The target was protein aardvark from Phytophthora, possibly a single domain of it.

Target sequence: MTETNRQRILDANGIDAVLSAMQAFPQHSGVQKRSCWALLTLAGSDLMCDNIAMRGGLGAIIAAMLNCPADEHVQHYGSWALVNLLSGTERLQNFARREGVQEIAQAAHACFPEHEGIQEKTLEILRLLG

Starting antibody Fv, with heavy (HC) and light (LC) chains each numbered sequentially: VH: QVQLQESGPGLVAPSQSLSITCTVSGFSSIVNSDNWVRQPPGKGLEWLGMIVNLNITMYNSALKSRLSISKDNSKSQVFLKMNSLHTDDTARYYCARLESRGSEYWGQGTTLTVSS VL: DIVLTQSPASLSASVGETVTITCRASGNIESRLAWYQQKQGKSPQLLVYSASKLADGVPSRFSGSGSGTQYSLKINSLQPEDFGSYYCQHRYGNPATFGGGTKLEIK

Folding the sequences together gives this model.
């Protein structure tokens, strides 16, 4: 059931709509947190992760985390989505290293030391990119 | 073995600005935050703000309009600036470095007196 | 902004007694709470983080507990070196704030 819903979103321009909203409202933490959540829920299979990445999703999540560094939902959902996107491919890991994702993960880790979810996901990012 | 030491002006007149420097020495984790906390005489602790890598800062909302935190990594220094000082800003000012897993290092603090 | 209310504001106890200090948050802080000890003339020292985890080097007679909006610091078998002030601090979002403090005096 969950995989079927992801396939429907792939078919219906859902990824492009989320990414367009992120690009149009880069400083709106409400838009960015809901968009990171949407990308996180879509990033449940290798197929969807590949599609999100091919449409510029990695760059969009990076931008969201850089634009909204004090919003813990953006940092939590963004870092979680990054874990999912980066877990499967060296190419995306190399892109993330070049785009400063290690420093972004370090900043989120330091900003929210008591947030268990952010702590876990940022450490995983640092492990994947180490 | 991280050590922090605050240095500041000691005495400042009202309406002027404060600048305090925190010098960090010793080996520290690269994942850390540098925090400023003050304590008025005989009163409790008040968190002022913090800075992490990428120069990302967070501030106490009540004081945000008057505060600026910055750092110079080449000198291992963190700076607190506070504008428009009042006598209520008289306090001992601490810097603290927080690392993961509950490791924290505090300076001894430096006293600021705001008096005409 | 989340407000922390500590009680009691001051407390007297004898060596060997068990004491409990409480910290109430104005909203759910999801166990993102630290406890600090400050001895007279000294900098604060972390005792507990994440509501219940002891910082390195802290004696096991200290313990933290609680969730949601209600948190406690317990000191079993009070020692002379335990007197001083105790502060809770949350890190649920911004700003991170301290409670008003509890002064613990040894009888």
């Amino acid at each position: 059931m969950t995989e079927t819903n992801r396939q429907r979103i792939l078919d219906a321009n859902g990824i492009d709509a989320v990414l367009s909203a992120m690009q149009a409202f880069p400083q709106h933490s409400g838009v960015q947190k809901r968009s990171c959540w949407a990308l996180l829920t879509l990033a449940g299979s290798d197929l969807m992760c590949d599609n999100i990445a091919m449409r510029g999703g990695l760059g969009a999540i990076i931008a969201a985390m850089l634009n909204c560094p004090a919003d813990e939902h953006v940092q939590h959902y963004g870092s979680w989505a990054l874990v999912n996107l980066l877990s499967g491919t060296e190419r995306l890991q190399n892109f993330a290293r070049r785009e400063g994702v290690q420093e972004i993960a370090q900043a989120a880790h330091a900003c929210f030391p008591e947030h268990e979810g952010i702590q876990e996901k940022t450490l995983e990012i640092l492990r994947l990119l180490g | 073995q991280v050590q922090l030491q605050e240095s500041g002006p000691g005495l400042v007149a009202p309406s002027q600005s404060l600048s305090i420097t925190c010098t960090v020495s010793g080996f520290s984790s690269i994942v850390n935050s540098d925090n400023w906390v003050r304590q008025p005489p005989g009163k409790g602790l008040e968190w002022l703000g913090m800075i992490v890598n990428l120069n990302i800062t967070m501030y106490n909302s009540a004081l945000k309009s008057r505060l600026s935190i910055s750092k110079d990594n080449s000198k291992s220094q963190v700076f607190l600036k506070m504008n428009s000082l009042h006598t209520d800003d008289t306090a001992r000012y601490y810097c603290a470095r927080l690392e993961s897993r509950g490791s924290e290092y505090w300076g001894q603090g430096t006293t600021l007196t705001v008096s005409s | 902004d989340i407000v922390l209310t500590q009680s009691p504001a001051s407390l007297s106890a004898s060596v060997g007694e068990t004491v409990t200090i409480t910290c109430r948050a104005s909203g759910n802080i999801e166990s993102r709470l630290a406890w600090y000890q400050q001895k007279q003339g000294k900098s604060p020292q972390l005792l507990v983080y994440s509501a219940s985890k002891l910082a390195d080097g802290v004696p096991s007679r200290f313990s933290g507990s609680g969730s949601g909006t209600q948190y406690s610091l317990k000191i079993n078998s009070l020692q002379p070196e335990d007197f001083g002030s105790y502060y809770c601090q949350h890190r649920y979002g911004n700003p991170a704030t301290f409670g008003g403090g509890t002064k613990l005096e040894i009888k």

All structures and outcomes here were computed, so each verdict came from a prediction rather than an experiment.

## Mutant 1: HC 53 and LC 32

HC Asn53Arg with LC Arg32Asn was predicted to be very harmful. In CDR-H2, Asn53 had hydrogen-bonded to the backbone of target Glu103 and Ala107 and rested against Gln106 and Ala107. In CDR-L1, Arg32 had formed a salt bridge with target Glu72 and touched Glu114 and His115. The mutant could not be placed reliably on the target. Crowding at HC 53 or the missing charge at LC 32 could have been responsible.

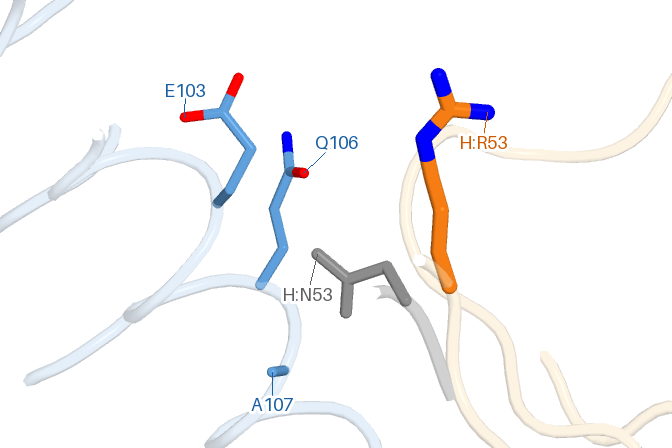
HC Asn53Arg laid onto the earlier pose by target Glu103, Gln106 and Ala107, with the old side chain gray, the new one orange and target residues blue. Only one of the repeated predictions is pictured each time, with dashes for its possible hydrogen bonds; the discussion ignores those that don't recur across predictions.

## Mutant 2: LC 32

LC Arg32Lys alone was expected to reduce affinity sharply. Lysine kept the positive charge, yet no dependable binding mode emerged. This suggested that bridging target Glu72 while lying against Glu114 and His115 required arginine's reach and broad, flat guanidinium group.

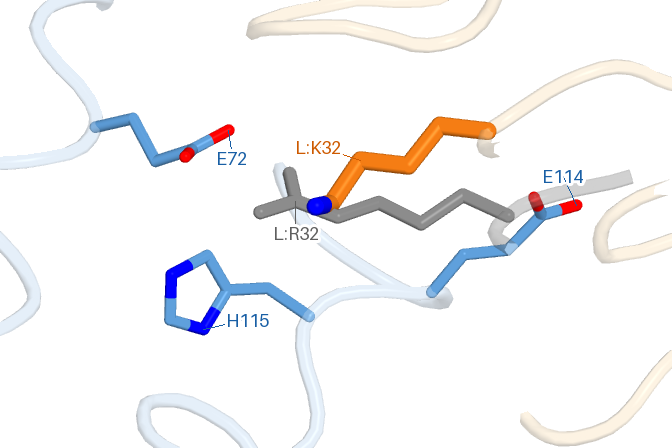
LC Arg32Lys beside target Glu72, Glu114 and His115.

## Mutant 3: HC 103

HC Ser103Leu, in CDR-H3, gave a large predicted loss. The serine had made no consistent contact with the target, and the mutant's placement was uncertain, so contacts offered no explanation. The larger residue may have disturbed the loop.

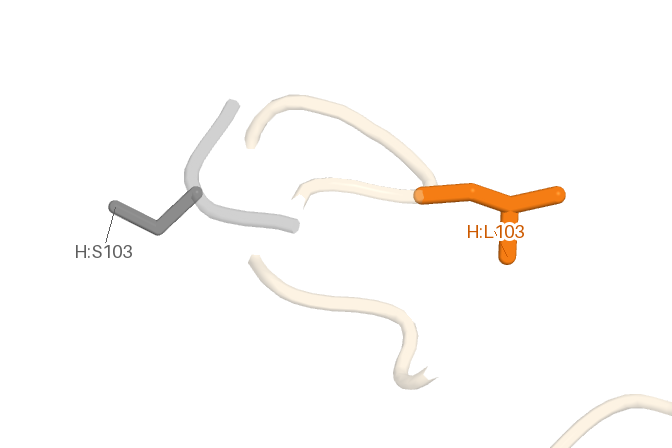
HC Ser103Leu laid onto the earlier pose, with no target residue close enough to draw.

## Mutant 4: HC 31 and 58

The pair HC Val31Asp and HC Met58Ile was predicted to destabilize the complex severely. Val31 in CDR-H1 had sat against target Gln106, His109 and Ala110, while Met58 in CDR-H2 had covered Ala70, Cys111 and Phe112. The model found no convincing arrangement for the mutant. Burying an aspartate could have been costly, as could replacing flexible methionine with a shorter, branched residue.

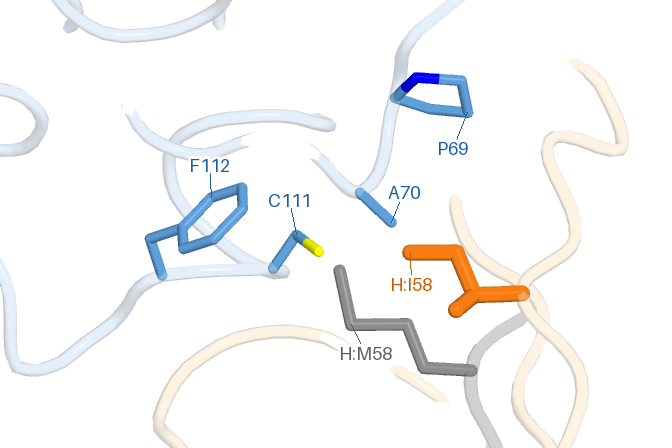
HC Met58Ile near target Pro69, Ala70, Cys111 and Phe112.

## Mutant 5: HC 98 and 101

HC Leu98Gln with HC Arg101Ala outperformed the starting design in silico and became the current lead. Neither original CDR-H3 residue had engaged the target consistently. Now Ala101 nestled against target Pro113 and Glu114, and Gln98 grazed Pro113. A small residue at HC 101 may have let the two loops approach more closely, although the changes were not tested separately.

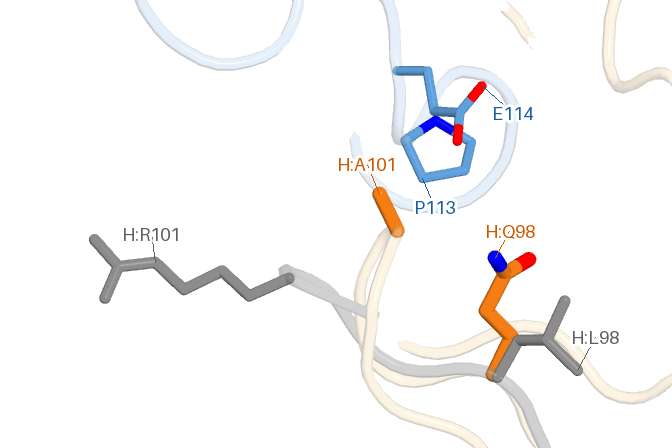
HC Arg101Ala and HC Leu98Gln by target Pro113 and Glu114, with the old binder laid onto the new pose.

## Mutant 6: HC 101

A large predicted loss followed HC Ala101Pro. Proline still met target Pro113, and HC Gln98 settled against that residue too, but alanine's contact with Glu114 disappeared. The rigid ring may have bent CDR-H3 into a less suitable shape. Ala101 was retained.

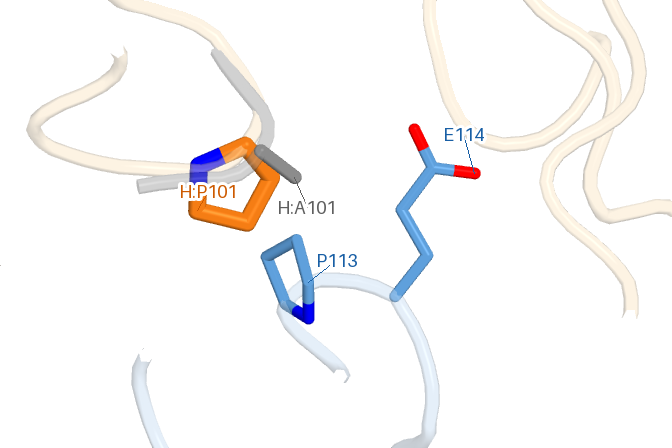
HC Ala101Pro next to target Pro113 and Glu114.

## Mutant 7: HC 53

HC Asn53Pro was predicted to be helpful, and this mutant took over as the current lead. Proline gave up the hydrogen bonds to the backbone of target Glu103 and Ala107 but stayed against Gln106 and Ala107. Those bonds were apparently dispensable. A compact nonpolar residue may have fitted the helix surface better, or steadied CDR-H2.

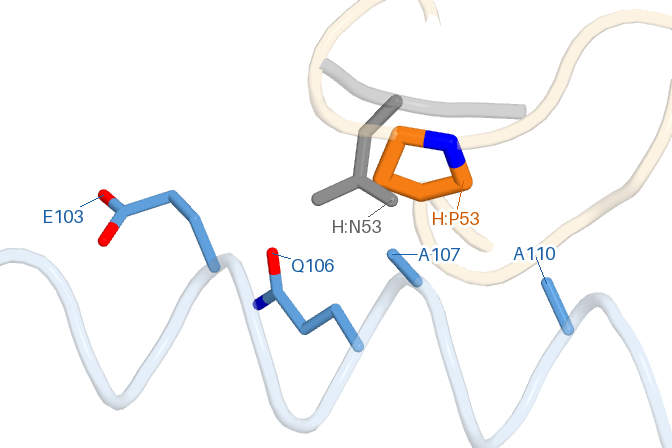
HC Asn53Pro facing target Glu103, Gln106, Ala107 and Ala110.

## Mutant 8: HC 53 and LC 32

Combining HC Pro53Met and LC Arg32His fell far short of the current lead in silico. No trustworthy model of the complex resulted. Methionine may have been too long for the spot by target Gln106 and Ala107, while histidine, short and mostly neutral, was an unlikely salt-bridge partner for Glu72. Their separate effects remained unknown.

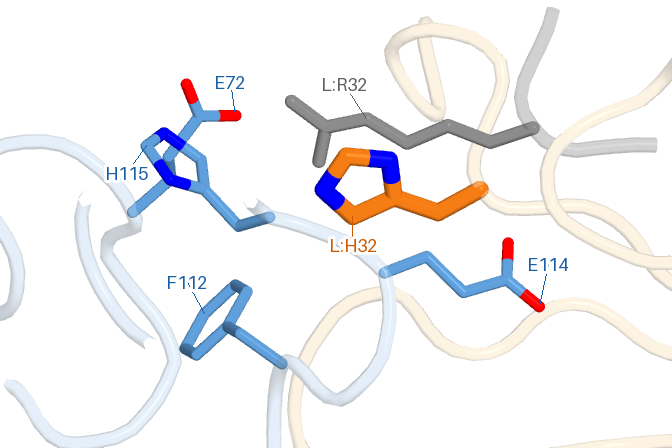
LC Arg32His among target Glu72, Phe112, Glu114 and His115.

## Mutant 9: HC 53

HC Pro53Gly was expected to reduce affinity greatly. Unlike proline, glycine held no lasting contact with target Gln106 or Ala107. The effect spread along CDR-H2: HC Met50 lost target Cys111, and HC Leu54 lost Glu103 and Ile104. Removing the side chain and freeing the backbone probably loosened the loop.

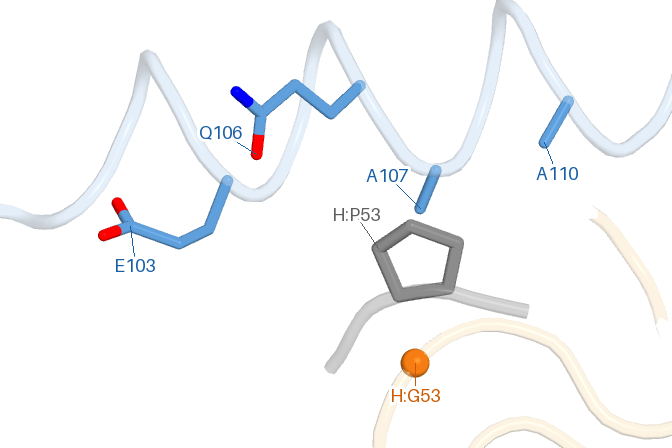
HC Pro53Gly opposite target Glu103, Gln106, Ala107 and Ala110.

## Mutant 10: HC 56 and LC 50

Together, HC Ile56Gly and LC Ser50Glu were predicted to be strongly destabilizing. Ile56 in CDR-H2 had leaned on target Pro69, and Ser50 in CDR-L2 had hydrogen-bonded to Glu114 through both backbone and side chain. The mutant's position on the target was unresolved. Glycine removed a hydrophobic side chain and glutamate could have repelled Glu114, so either might have done the damage.

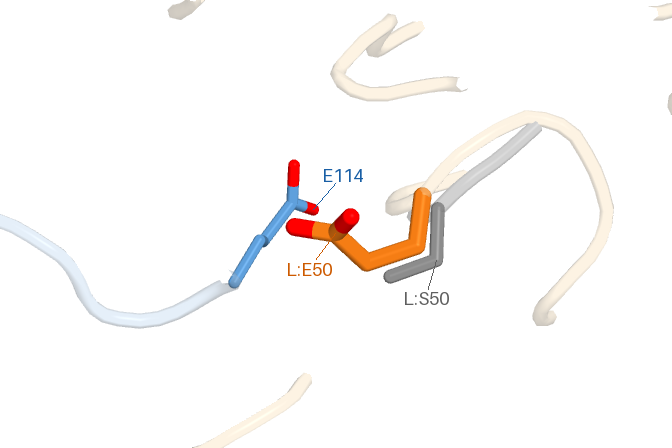
LC Ser50Glu laid onto the earlier pose beside target Glu114.

## Mutant 11: HC 53 and LC 94

HC Pro53Ala with LC Asn94Pro brought a predicted gain, and both changes entered the current lead. Alanine preserved the contacts with target Gln106 and Ala107. In CDR-L3, where Asn94 had lacked a regular partner, Pro94 lay against target Ala70 and Phe112. HC Gln98 also closed on target Pro113, while HC Val31 let go of Ala110. The added nonpolar contact was a plausible source of the gain, but neither change was isolated.

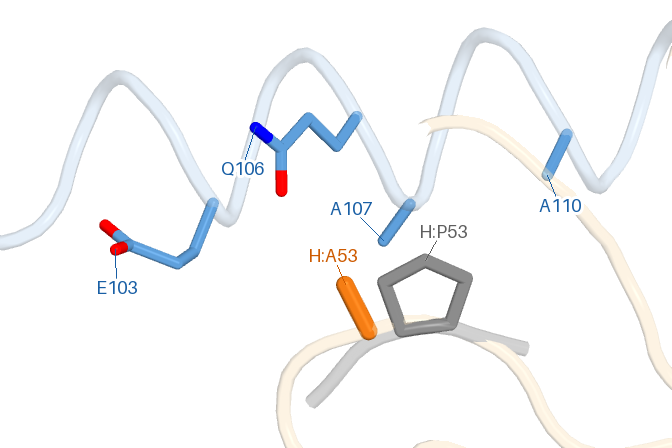
HC Pro53Ala alongside target Glu103, Gln106, Ala107 and Ala110.

## Mutant 12: HC 53 and LC 49

HC Ala53Val plus LC Tyr49Gln underperformed the current lead in silico. Valine reached target Glu103 as well as Gln106 and Ala107, and framework position LC 49 only brushed Glu114 with either residue. HC Ala101, however, lost target Pro113 and Glu114. Either change may have shifted the binder, at a cost that apparently outweighed relief of the like-charge approach between LC Glu30 and target Glu72.

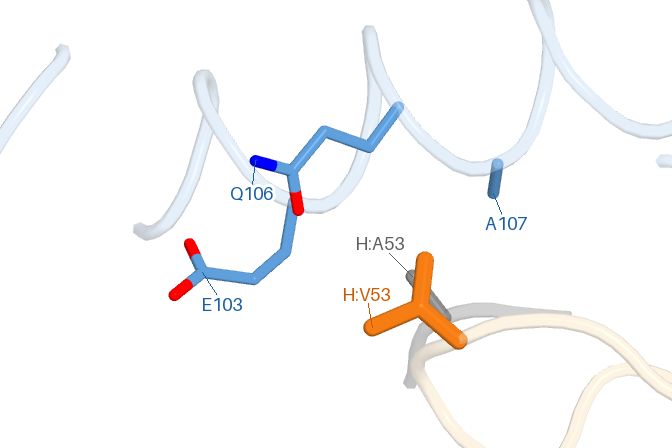
HC Ala53Val by target Glu103, Gln106 and Ala107.

## Mutant 13: HC 30 and LC 94

HC Ile30Leu with LC Pro94Tyr was predicted to be harmless but no improvement, so the current lead stood. Position HC 30 in CDR-H1 skimmed target Gln106 both before and after. Tyr94 traded proline's contacts with target Ala70 and Phe112 for packing against Cys111 and a hydrogen bond to its backbone. HC Gln98 lost target Pro113, and LC Arg32 lost His115. Gains and losses seemed to cancel.

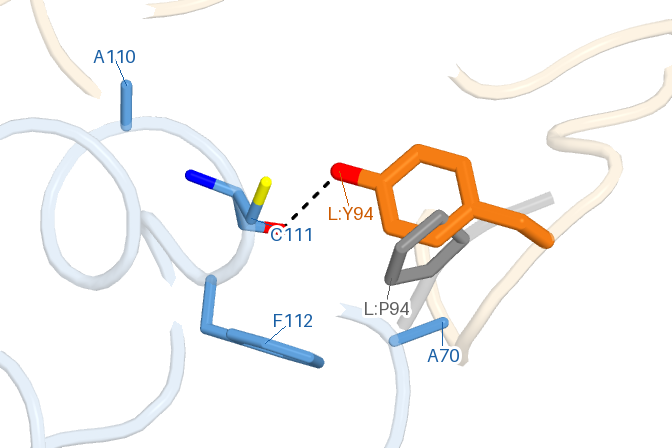
LC Pro94Tyr near target Ala70, Ala110, Cys111 and Phe112.

## Mutant 14: HC 53 and 56

HC Ala53Asn and HC Ile56Leu together were expected to reduce affinity substantially. Asparagine restored the hydrogen bonds to the backbone of target Glu103 and Ala107, and HC Val31 regained Ala110. However, Leu56 made only glancing contact with target Leu66, Pro69 and Ala107, where isoleucine had sat firmly on Pro69. HC Gln98 also lost target Pro113, and LC Ser50 lost its side-chain hydrogen bond to Glu114. The restored bonds seemed unable to offset a poorer fit.

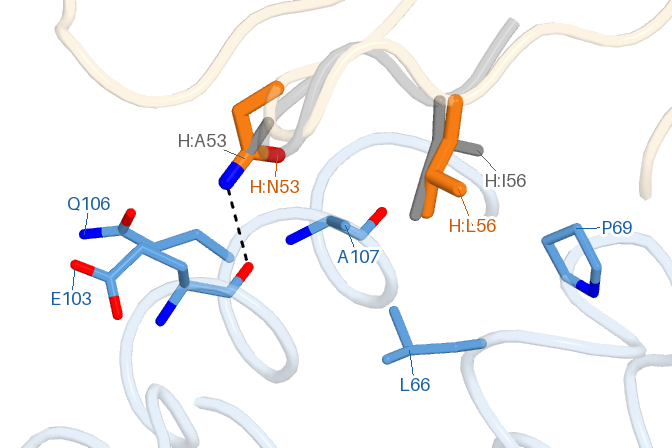
HC Ala53Asn and HC Ile56Leu with target Leu66, Pro69, Glu103, Gln106 and Ala107.

## Mutant 15: LC 91

LC Arg91Tyr was predicted to be highly harmful. In the current lead, this CDR-L3 arginine had lain against target Glu114 and formed a salt bridge with it. The tyrosine mutant yielded no credible docking, probably because a neutral ring could not replace that charge pairing.

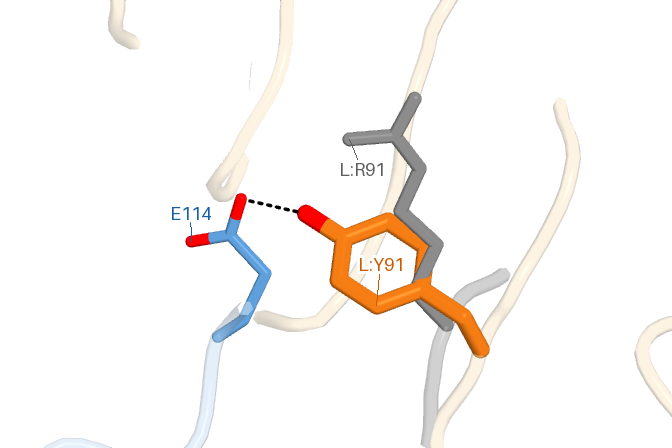
LC Arg91Tyr beside target Glu114.

## The final design and the target's preferences

Mutant 11 was the best overall, carrying HC Asn53Ala, HC Leu98Gln, HC Arg101Ala and LC Asn94Pro. It far outperformed the starting design in silico, and its interface was modelled with confidence.

Final sequence: VH: QVQLQESGPGLVAPSQSLSITCTVSGFSSIVNSDNWVRQPPGKGLEWLGMIVALNITMYNSALKSRLSISKDNSKSQVFLKMNSLHTDDTARYYCARQESAGSEYWGQGTTLTVSS VL: DIVLTQSPASLSASVGETVTITCRASGNIESRLAWYQQKQGKSPQLLVYSASKLADGVPSRFSGSGSGTQYSLKINSLQPEDFGSYYCQHRYGPPATFGGGTKLEIK

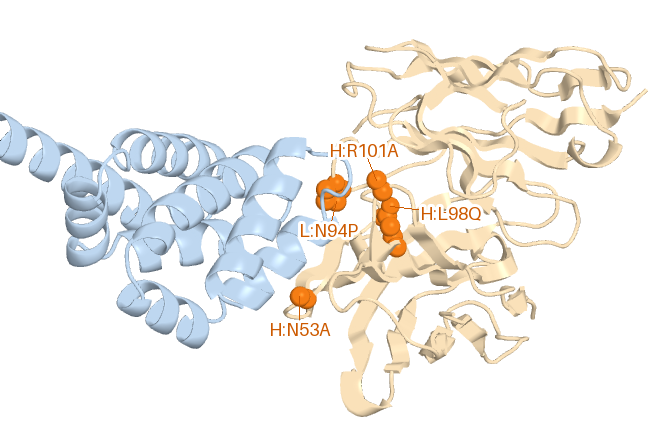
The final complex, with the target pale blue, the binder pale orange and side chains that differ from the start as orange spheres.

On the target's acidic side, the predictions favored LC Arg32 opposite Glu72 and LC Arg91 opposite Glu114, with LC Ser50 hydrogen-bonding to the latter. Lysine at LC 32 and tyrosine at LC 91 each brought a large predicted loss alone.

Along the target helix from Glu103 to Cys111, they favored nonpolar packing by HC Val31, Met50, Val52 and Leu54, with compact alanine or proline at HC 53. Glycine there was disfavored, and longer residues fared badly, though only in paired changes. Around target Pro69, Ala70 and Phe112, the best model used hydrophobic HC Ile56 and Met58 and LC Pro94, where tyrosine also appeared tolerable. Against target Pro113 and Glu114, the predictions favored HC Ala101, accompanied by Gln98, and argued against proline at HC 101 or leucine at HC 103.